# Designing an antibody against DNA polymerase subunit beta

The target is DNA polymerase subunit beta from unclassified Eubacteriales.

Target sequence: MKEITPEIQQMLEELKEEVLKIAGSDVKKIILFGSYARGDYEEESDIDVMILVGSDNSKKYDNEIVDTQTDLCIKYGKVVMPLFYSYQYYKEKENSMPLYINVKNEGVTVYDAA

Starting Fv, with heavy chain (HC) and light chain (LC) each numbered sequentially: VH: QVQLVQSGAEVKKPGSSVKVSCKASGGTISKSEISWVRQAPGQGLEWMGWISASSGTTNYAQKFQGRVIITADESSNTAYMELNSLKSEDTAVYYCAKEASAYLTRSNTRTPSIIYIWGQGTMVTVSS VL: DIVLTQTPLSLPVSLGDQASISCRSSQSPLYGNGSRILHWYLQKPGQSPKLLIYKASKLASGVPDRFSGSGSGTDFTLKISRVEAEDLGVYFCSQSIKGHRQTFGAGTKLELK

Predicted structure:
Amino acid sequence: MKEITPEIQQMLEELKEEVLKIAGSDVKKIILFGSYARGDYEEESDIDVMILVGSDNSKKYDNEIVDTQTDLCIKYGKVVMPLFYSYQYYKEKENSMPLYINVKNEGVTVYDAA
Amino acid sequence: QVQLVQSGAEVKKPGSSVKVSCKASGGTISKSEISWVRQAPGQGLEWMGWISASSGTTNYAQKFQGRVIITADESSNTAYMELNSLKSEDTAVYYCAKEASAYLTRSNTRTPSIIYIWGQGTMVTVSS
Amino acid sequence: DIVLTQTPLSLPVSLGDQASISCRSSQSPLYGNGSRILHWYLQKPGQSPKLLIYKASKLASGVPDRFSGSGSGTDFTLKISRVEAEDLGVYFCSQSIKGHRQTFGAGTKLELK
């Protein structure tokens, strides 16, 4: 089981900072999931990040984050996949939707507004 | 970080073809987007075309359409550029280059790409 | 289709000088999210190009902060606050606003007087 390297921890911290600039207090939680959270990633694996926001229309941030994806790719040589989802819908479906079950079971919290 | 290592210099006669290889190291080519750019001696940079290694989709500059074939082979971790019907004007250094771009699967949103990693270049000389 | 015009084509300098290189685009490289999709590369003698500045003003990894980029509309500038010997070479601007198709300026040769 591979640990999160200091380089990836720094990248996640920078991602967190950019997400908070984009969405401010609308951000409720940021969760690392997928192979990096499980510790079975390969060097070429995407870094999957779920960003839970209070707004019903979470997709409004999708276009704003793509610059950050590119910047992190150039700086760290890694592809991060930062996707915005509704916090309320996540809480409602966290025991029934396969994606949200996986995030609940394997996710590593990067940021929690609470 | 990924490095791109290209095949060695070639000397070709007019009318022949050349196939330049571009091997990725320190990563896989399978999710890479690779551009090919050439530079004639003493001249600027000229984009030739591009491939998505995962889909095999290509796009070529109109000037090279019909003469250039860009491919990728995931099993050998290598991209290729083949240029046919060579002329003396094709004498140049040929570069492969990896692009950085963002893609959000649920919205099909893409950023315009940025070339950020270049191979060392392959000199192709076309002379009789 | 998009033409990038660099000026000057040759820029003689002394070490320690400030240097300024211009790139004018025939169309604005403004992307829908506000980013300017204009980049700068340095090609040192005998080497492949290296990314210096992307999206008009962002420094690539490992690029010293004596380099800066700016611009608005169709006019873009690369500046070097104090030229060092390793900065000599040919500077190319590039744009990619229409996807993967790249266009490059003709280059500006930064060379010693």

All structures and binding effects here are computed predictions, and experiments might show something different.

## CDR-H3 and its neighbouring loops

Weaker or stronger: the design with HC T111N + LC S35D?

Result: Much weaker, by prediction, so the starting sequence remains the working design. Originally, HC T111 rests against target V66 and hydrogen-bonds to target T70, while LC S35 hydrogen-bonds to target D67. The variant cannot be placed reliably. An aspartate beside target D67 may be repelled, but its effect cannot be separated from that of HC T111N.

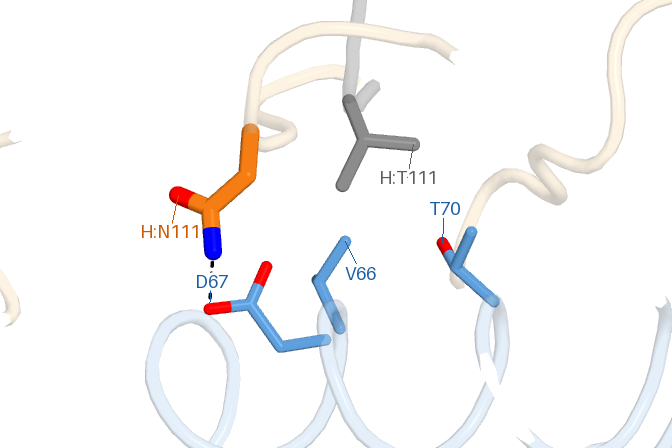
HC T111N near target V66, D67 and T70, with the old side chain gray, the new one orange and target residues blue. Each close-up shows one of several predicted models, with close polar atoms joined by dashes; the discussion ignores those that don't recur across predictions.

Is HC T28K + Y103D + Y116L something I'd regret ordering, binding-wise?

Result: Probably; predicted binding gets worse. HC K28 loses the threonine's hold on target E44, and HC L116 only grazes target I74, where the tyrosine packed. HC D103, like its predecessor, just brushes target M81. Neighbouring loop contacts rearrange, apparently without making up the loss.

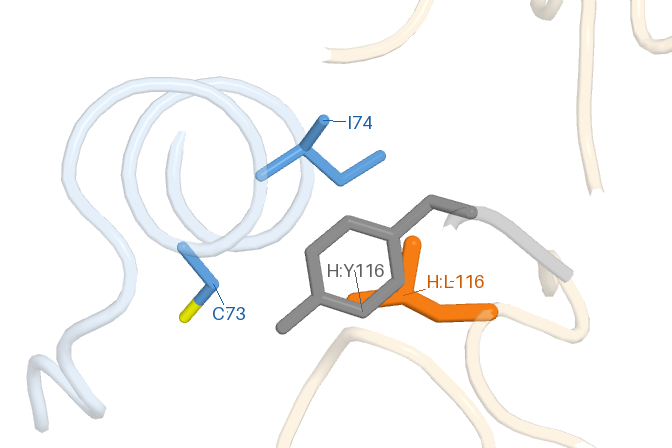
HC Y116L with target C73 and I74.

Might the HC A102G + R106S + LC S35K design be expected to bind more poorly?

Result: No; it should bind better, and it becomes the working design. HC G102 trades packing on target V66 and Q69 for a backbone hydrogen bond to T70, and the HC Y103 backbone gains one to target Q69. LC K35 lies against target D67 in place of a hydrogen bond, bringing positive charge to an acidic surface. HC S106 gives up a salt bridge to target D62 and a bond to the target F84 backbone. Glycine may let the loop settle closer, though no substitution earns the credit alone.

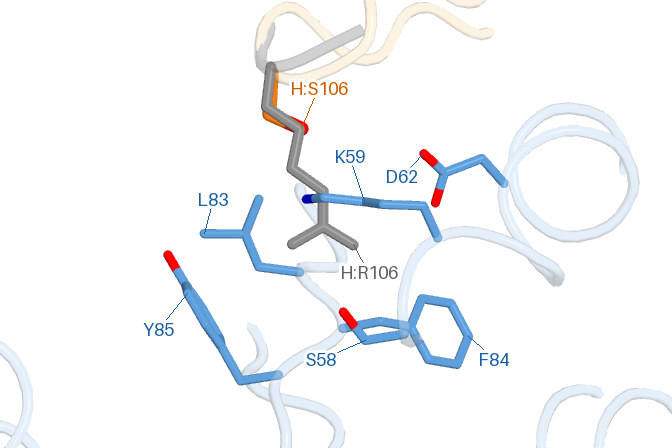
HC R106S with target S58, K59, D62, L83, F84 and Y85.

What is the net effect on binding when the working design takes HC S101G + T109H + Y116G?

Result: A large predicted loss. Beforehand, HC T109 sits against target D62, N63 and V66, HC Y116 covers target I74, and HC S101 skims target T70. No dependable binding arrangement emerges afterwards, so crowding by histidine and loss of the aromatic ring are only possible causes.

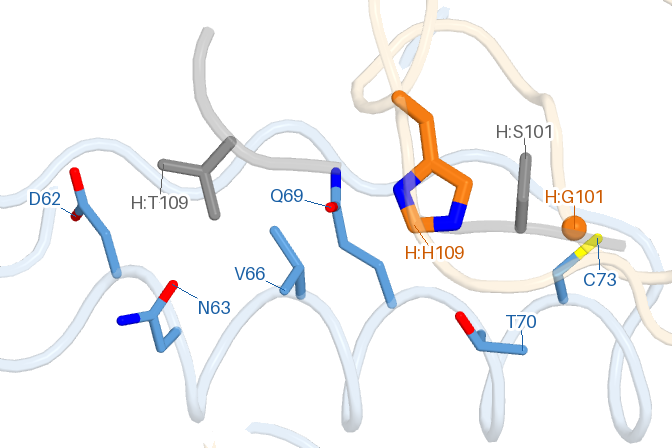
HC T109H + S101G laid onto the earlier design's pose, with target D62, N63, V66, Q69, T70 and C73.

## Around target D62 and N63

How would HC L104N + T105P change the interaction with the target?

Result: It likely wouldn't change predicted binding, and neither substitution is kept. HC L104 contacts target D62, V66 and P82; asparagine retains only D62, adding a hydrogen bond there. HC P105 reaches target M81, where threonine had no lasting contact. Gains and losses may cancel.

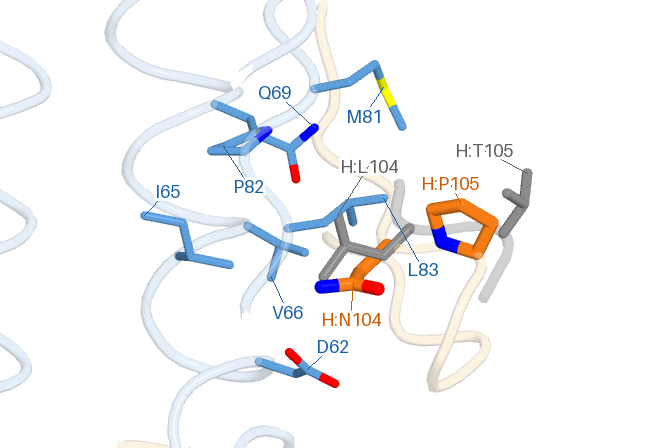
HC L104N + T105P with target D62, V66, M81 and P82.

What happens to binding if we go with HC S106F + T109S + I114S?

Result: Modelled binding gets weaker. HC F106 finds no stable partner, while HC S109 keeps the threonine's packing and adds a hydrogen bond to target N63. HC S114 loses most of the isoleucine's contact with target T70 and I74. That lost nonpolar cover may matter, as may the disappearance of the HC G102 bond to target T70.

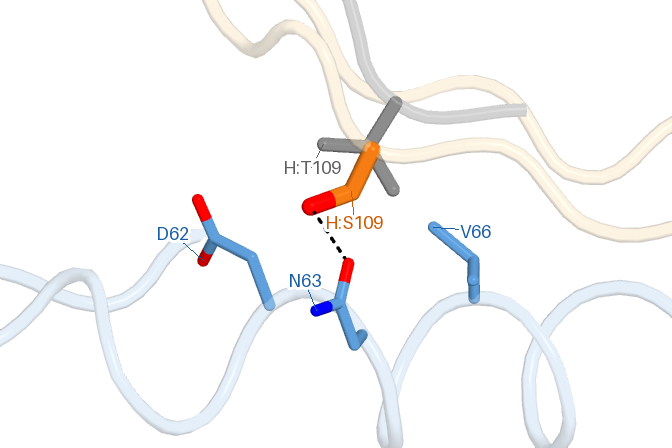
HC T109S with target D62, N63 and V66.

Weaker or stronger: the design with HC T28S + L104N?

Result: Neither, by prediction, so the working design stands. HC S28 leans on target E44 as threonine did. HC N104 leaves target V66 and P82 but hydrogen-bonds to N63. Hydrogen bonding to target D62 shifts from HC S107 to HC T105 and S106, suggesting an adaptable stretch of loop.

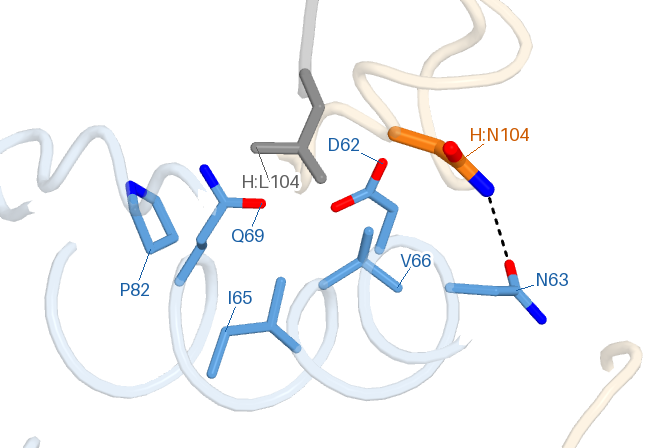
HC L104N with target D62, N63, V66 and P82.

Would I regret ordering HC L104N + LC P29V, binding-wise?

Result: Not really; computed binding is about unchanged, and the pair is not carried forward. HC N104 again exchanges nonpolar contacts for a hydrogen bond to target N63, which may compensate. LC position 29 has no steady contact as either proline or valine.

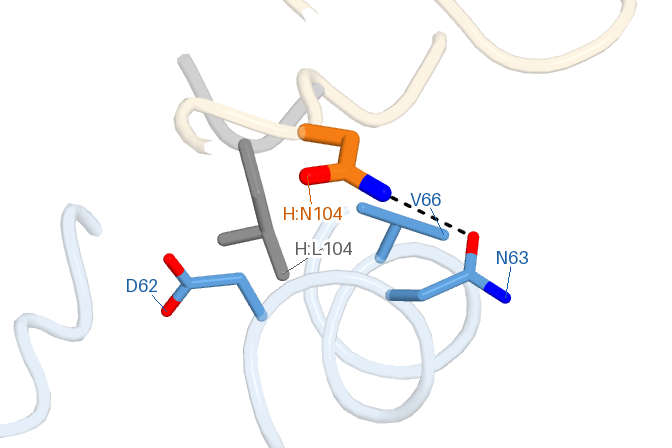
HC L104N with target D62, N63 and V66, the old binder laid onto the new pose.

## Along the target helix from D67 to K75

Might the HC S101K + LC K58H design be expected to bind more poorly?

Result: Yes, far poorer binding is expected. LC K58 forms a salt bridge with target D71, whereas the shorter, mostly neutral histidine loses contact. HC K101 merely swaps a glancing contact with target T70 for one with C73. The broken salt bridge is a plausible cause, though HC K31 also lets go of target E44.

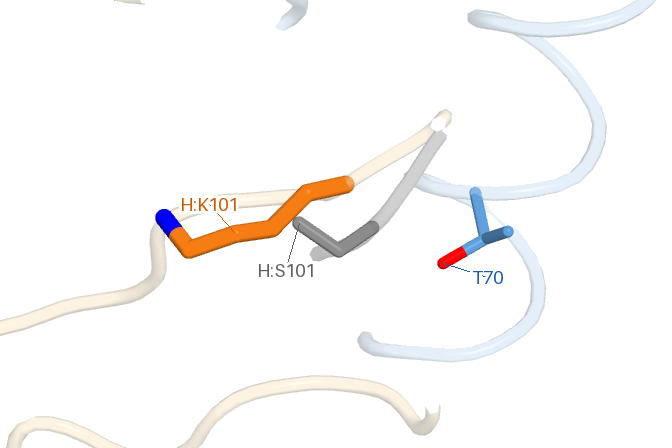
HC S101K with target T70.

What is the net effect on binding of HC T28I + LC Y54D?

Result: A large net loss is predicted. In the working design, HC T28 touches target E44, and LC Y54 hydrogen-bonds to target D71 while lying against D71 and I74. The variant's placement is too uncertain to show contacts, but aspartate would remove the ring and could repel target D71.

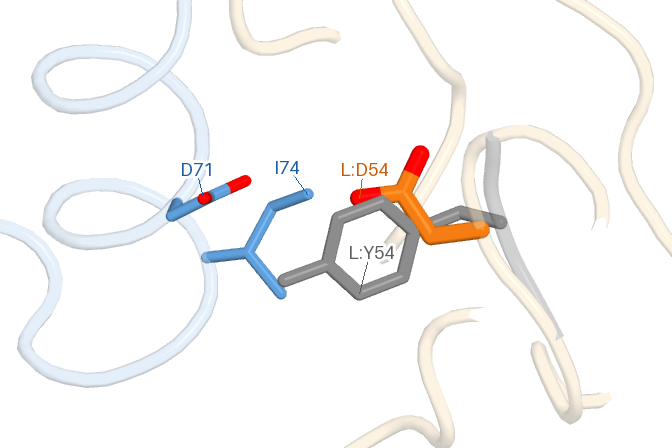
LC Y54D laid onto the earlier design's pose, with target D71 and I74.

How would HC G102D + Y103W + S107G change the interaction?

Result: It is predicted to weaken it greatly. HC D102 still hydrogen-bonds to target T70, and HC W103 adds packing on target M81. HC G107 loses the serine's bond to target D62, and LC N33 and K55 lose bonds to the target backbone. These changes hardly explain so large a drop; extra negative charge near an acidic helix may contribute.

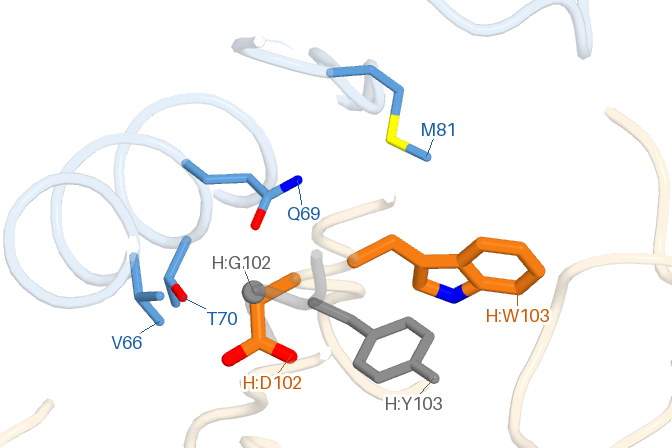
HC Y103W + G102D with target V66, Q69, T70 and M81.

What happens to binding if we go with HC Y116G + LC S61R?

Result: Predicted binding gets much weaker. LC R61 gains a salt bridge to target E7 and packing on target K75, where serine had no steady partner. HC G116, however, gives up the contact with target I74. The ring's nonpolar packing seems to be worth more than the new charge pair.

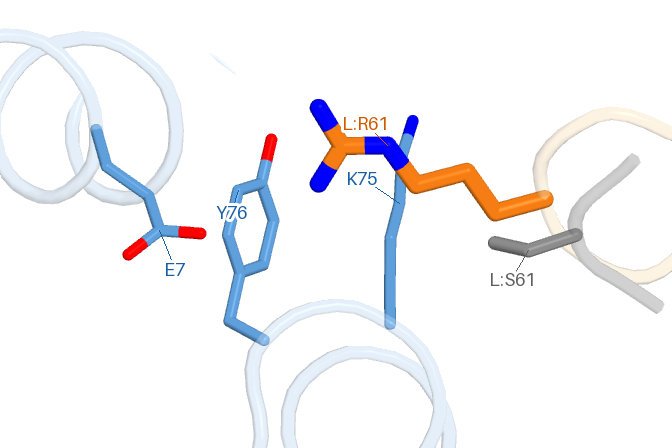
LC S61R with target E7, K75 and Y76.

Weaker or stronger: the design with HC S101P + Y116F?

Result: Neither, as modelled, and the working design stays. HC F116 covers target C73 and I74. HC P101 gains a backbone hydrogen bond to target T70 and packing on C73 and V79, while HC K31 and A100 lose contacts. Since designs with leucine or glycine at HC 116 fare worse, the ring probably matters more than its hydroxyl.

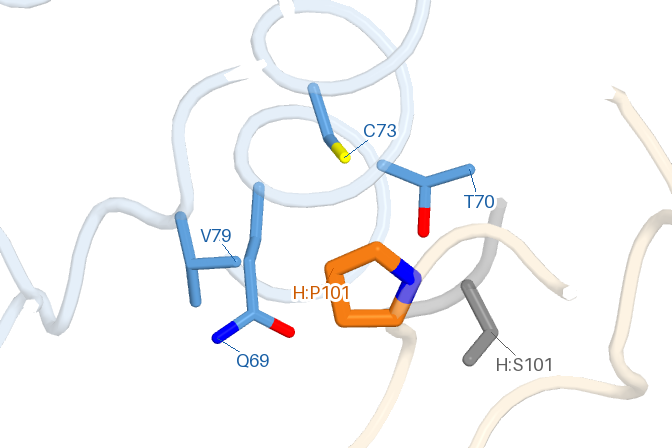
HC S101P with target Q69, T70, C73 and V79.

Is HC S101G + LC K55D an order I'd regret, binding-wise?

Result: Probably; binding is predicted to worsen. LC K55 forms salt bridges with target D67 and D71, and aspartate replaces them with a like charge close to D71. HC 101 only grazes target T70 either way, so the charge reversal is the likelier cause.

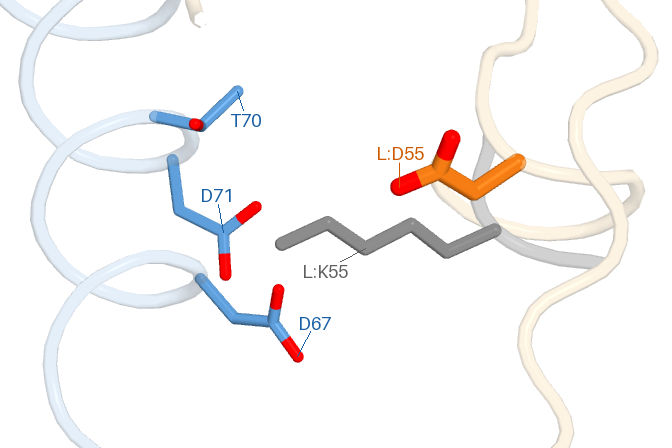
LC K55D with target D67, T70 and D71.

## The CDR-H3 tip and the CDR-L2 region

Might the HC T105P + LC A60T design be expected to bind more poorly?

Result: No; better binding is expected, and this becomes the working design. HC P105 gains packing on target M81, while LC position 60 has no lasting contact before or after. Proline may also steady the loop. It brought no gain alongside HC L104N, so the benefit may depend on keeping that leucine or on an indirect effect of LC A60T.

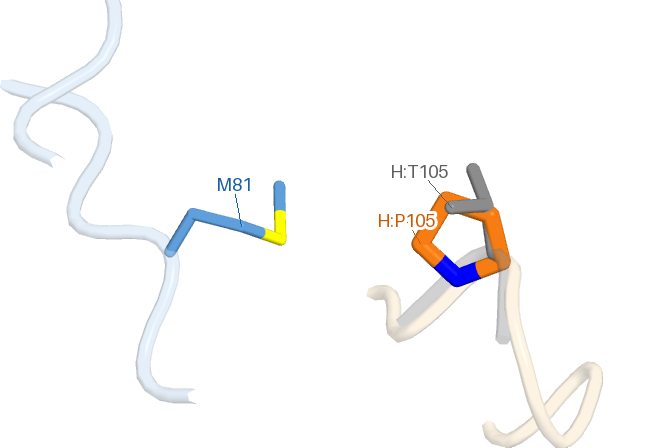
HC T105P with target M81.

What is the net effect when the working design takes HC L104R + LC Y54V + S61I?

Result: A large loss in computed binding. Yet HC R104 adds a salt bridge to target D62 and a bond to the target P82 backbone. LC V54 still meets target I74, and LC I61 firms up a faint contact with target K75. HC T109 and LC K58 lose some packing, but the contacts do not account for the size of the loss.

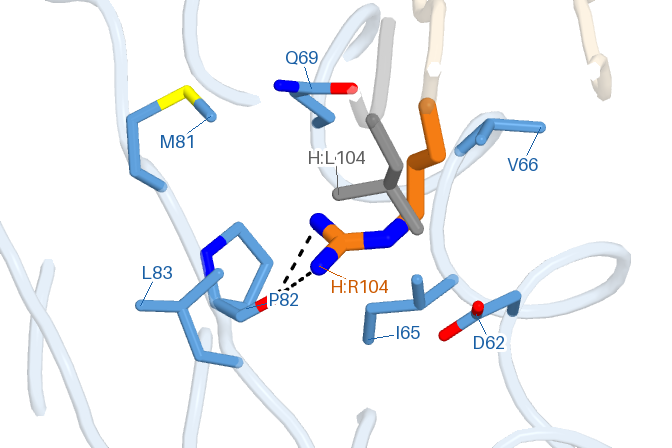
HC L104R with target D62, I65, V66 and P82.

How would HC G102A + LC K58N change the interaction?

Result: It would weaken it, by prediction. Restoring alanine at HC 102 removes the backbone hydrogen bond to target T70, leaving only faint contacts. LC N58 loses the lysine's salt bridge and packing with target D71. Either loss could be responsible.

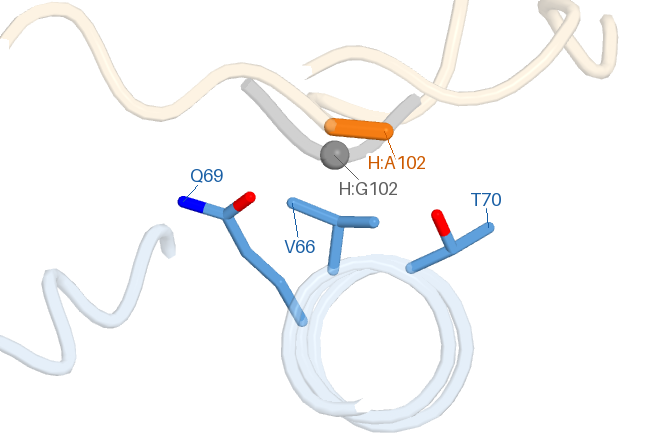
HC G102A with target V66, Q69 and T70.

## The whole interface

The best design overall carries HC A102G + T105P + R106S + LC S35K + A60T. It is predicted to bind far better than the start, with a confidently modelled interface.

Final sequence: VH: QVQLVQSGAEVKKPGSSVKVSCKASGGTISKSEISWVRQAPGQGLEWMGWISASSGTTNYAQKFQGRVIITADESSNTAYMELNSLKSEDTAVYYCAKEASGYLPSSNTRTPSIIYIWGQGTMVTVSS VL: DIVLTQTPLSLPVSLGDQASISCRSSQSPLYGNGKRILHWYLQKPGQSPKLLIYKASKLTSGVPDRFSGSGSGTDFTLKISRVEAEDLGVYFCSQSIKGHRQTFGAGTKLELK

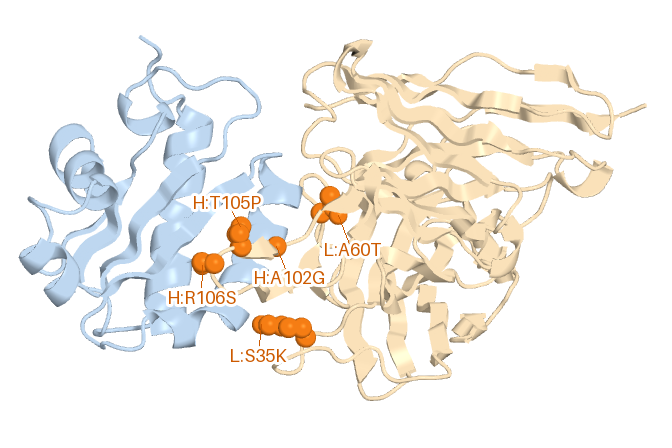
The final complex, with the target pale blue, the binder pale orange and side chains that differ from the start as orange spheres.

What does this target want from a binder?

The predictions favor lysines at LC 35, 55 and 58, facing acidic target D67 and D71. They also favor nonpolar cover over target C73 and I74, supplied by HC A100, HC I114, LC L51, LC Y54 and an aromatic ring at HC 116.

Along CDR-H3, they favor glycine at HC 102, with backbone bonds from HC 102 and 103 to target T70 and Q69. HC L104 and P105 suit target V66, M81 and P82, although asparagine is tolerated at HC 104. Compact threonines at HC 109 and 111 fit against the helix, and HC K31 pairs with target D46.

Because substitutions come in groups, single-position lessons remain inferences. The predictions argue against adding acidic side chains near target D67 and D71, shrinking the residues around target I74, and counting on a new salt bridge to repay lost packing.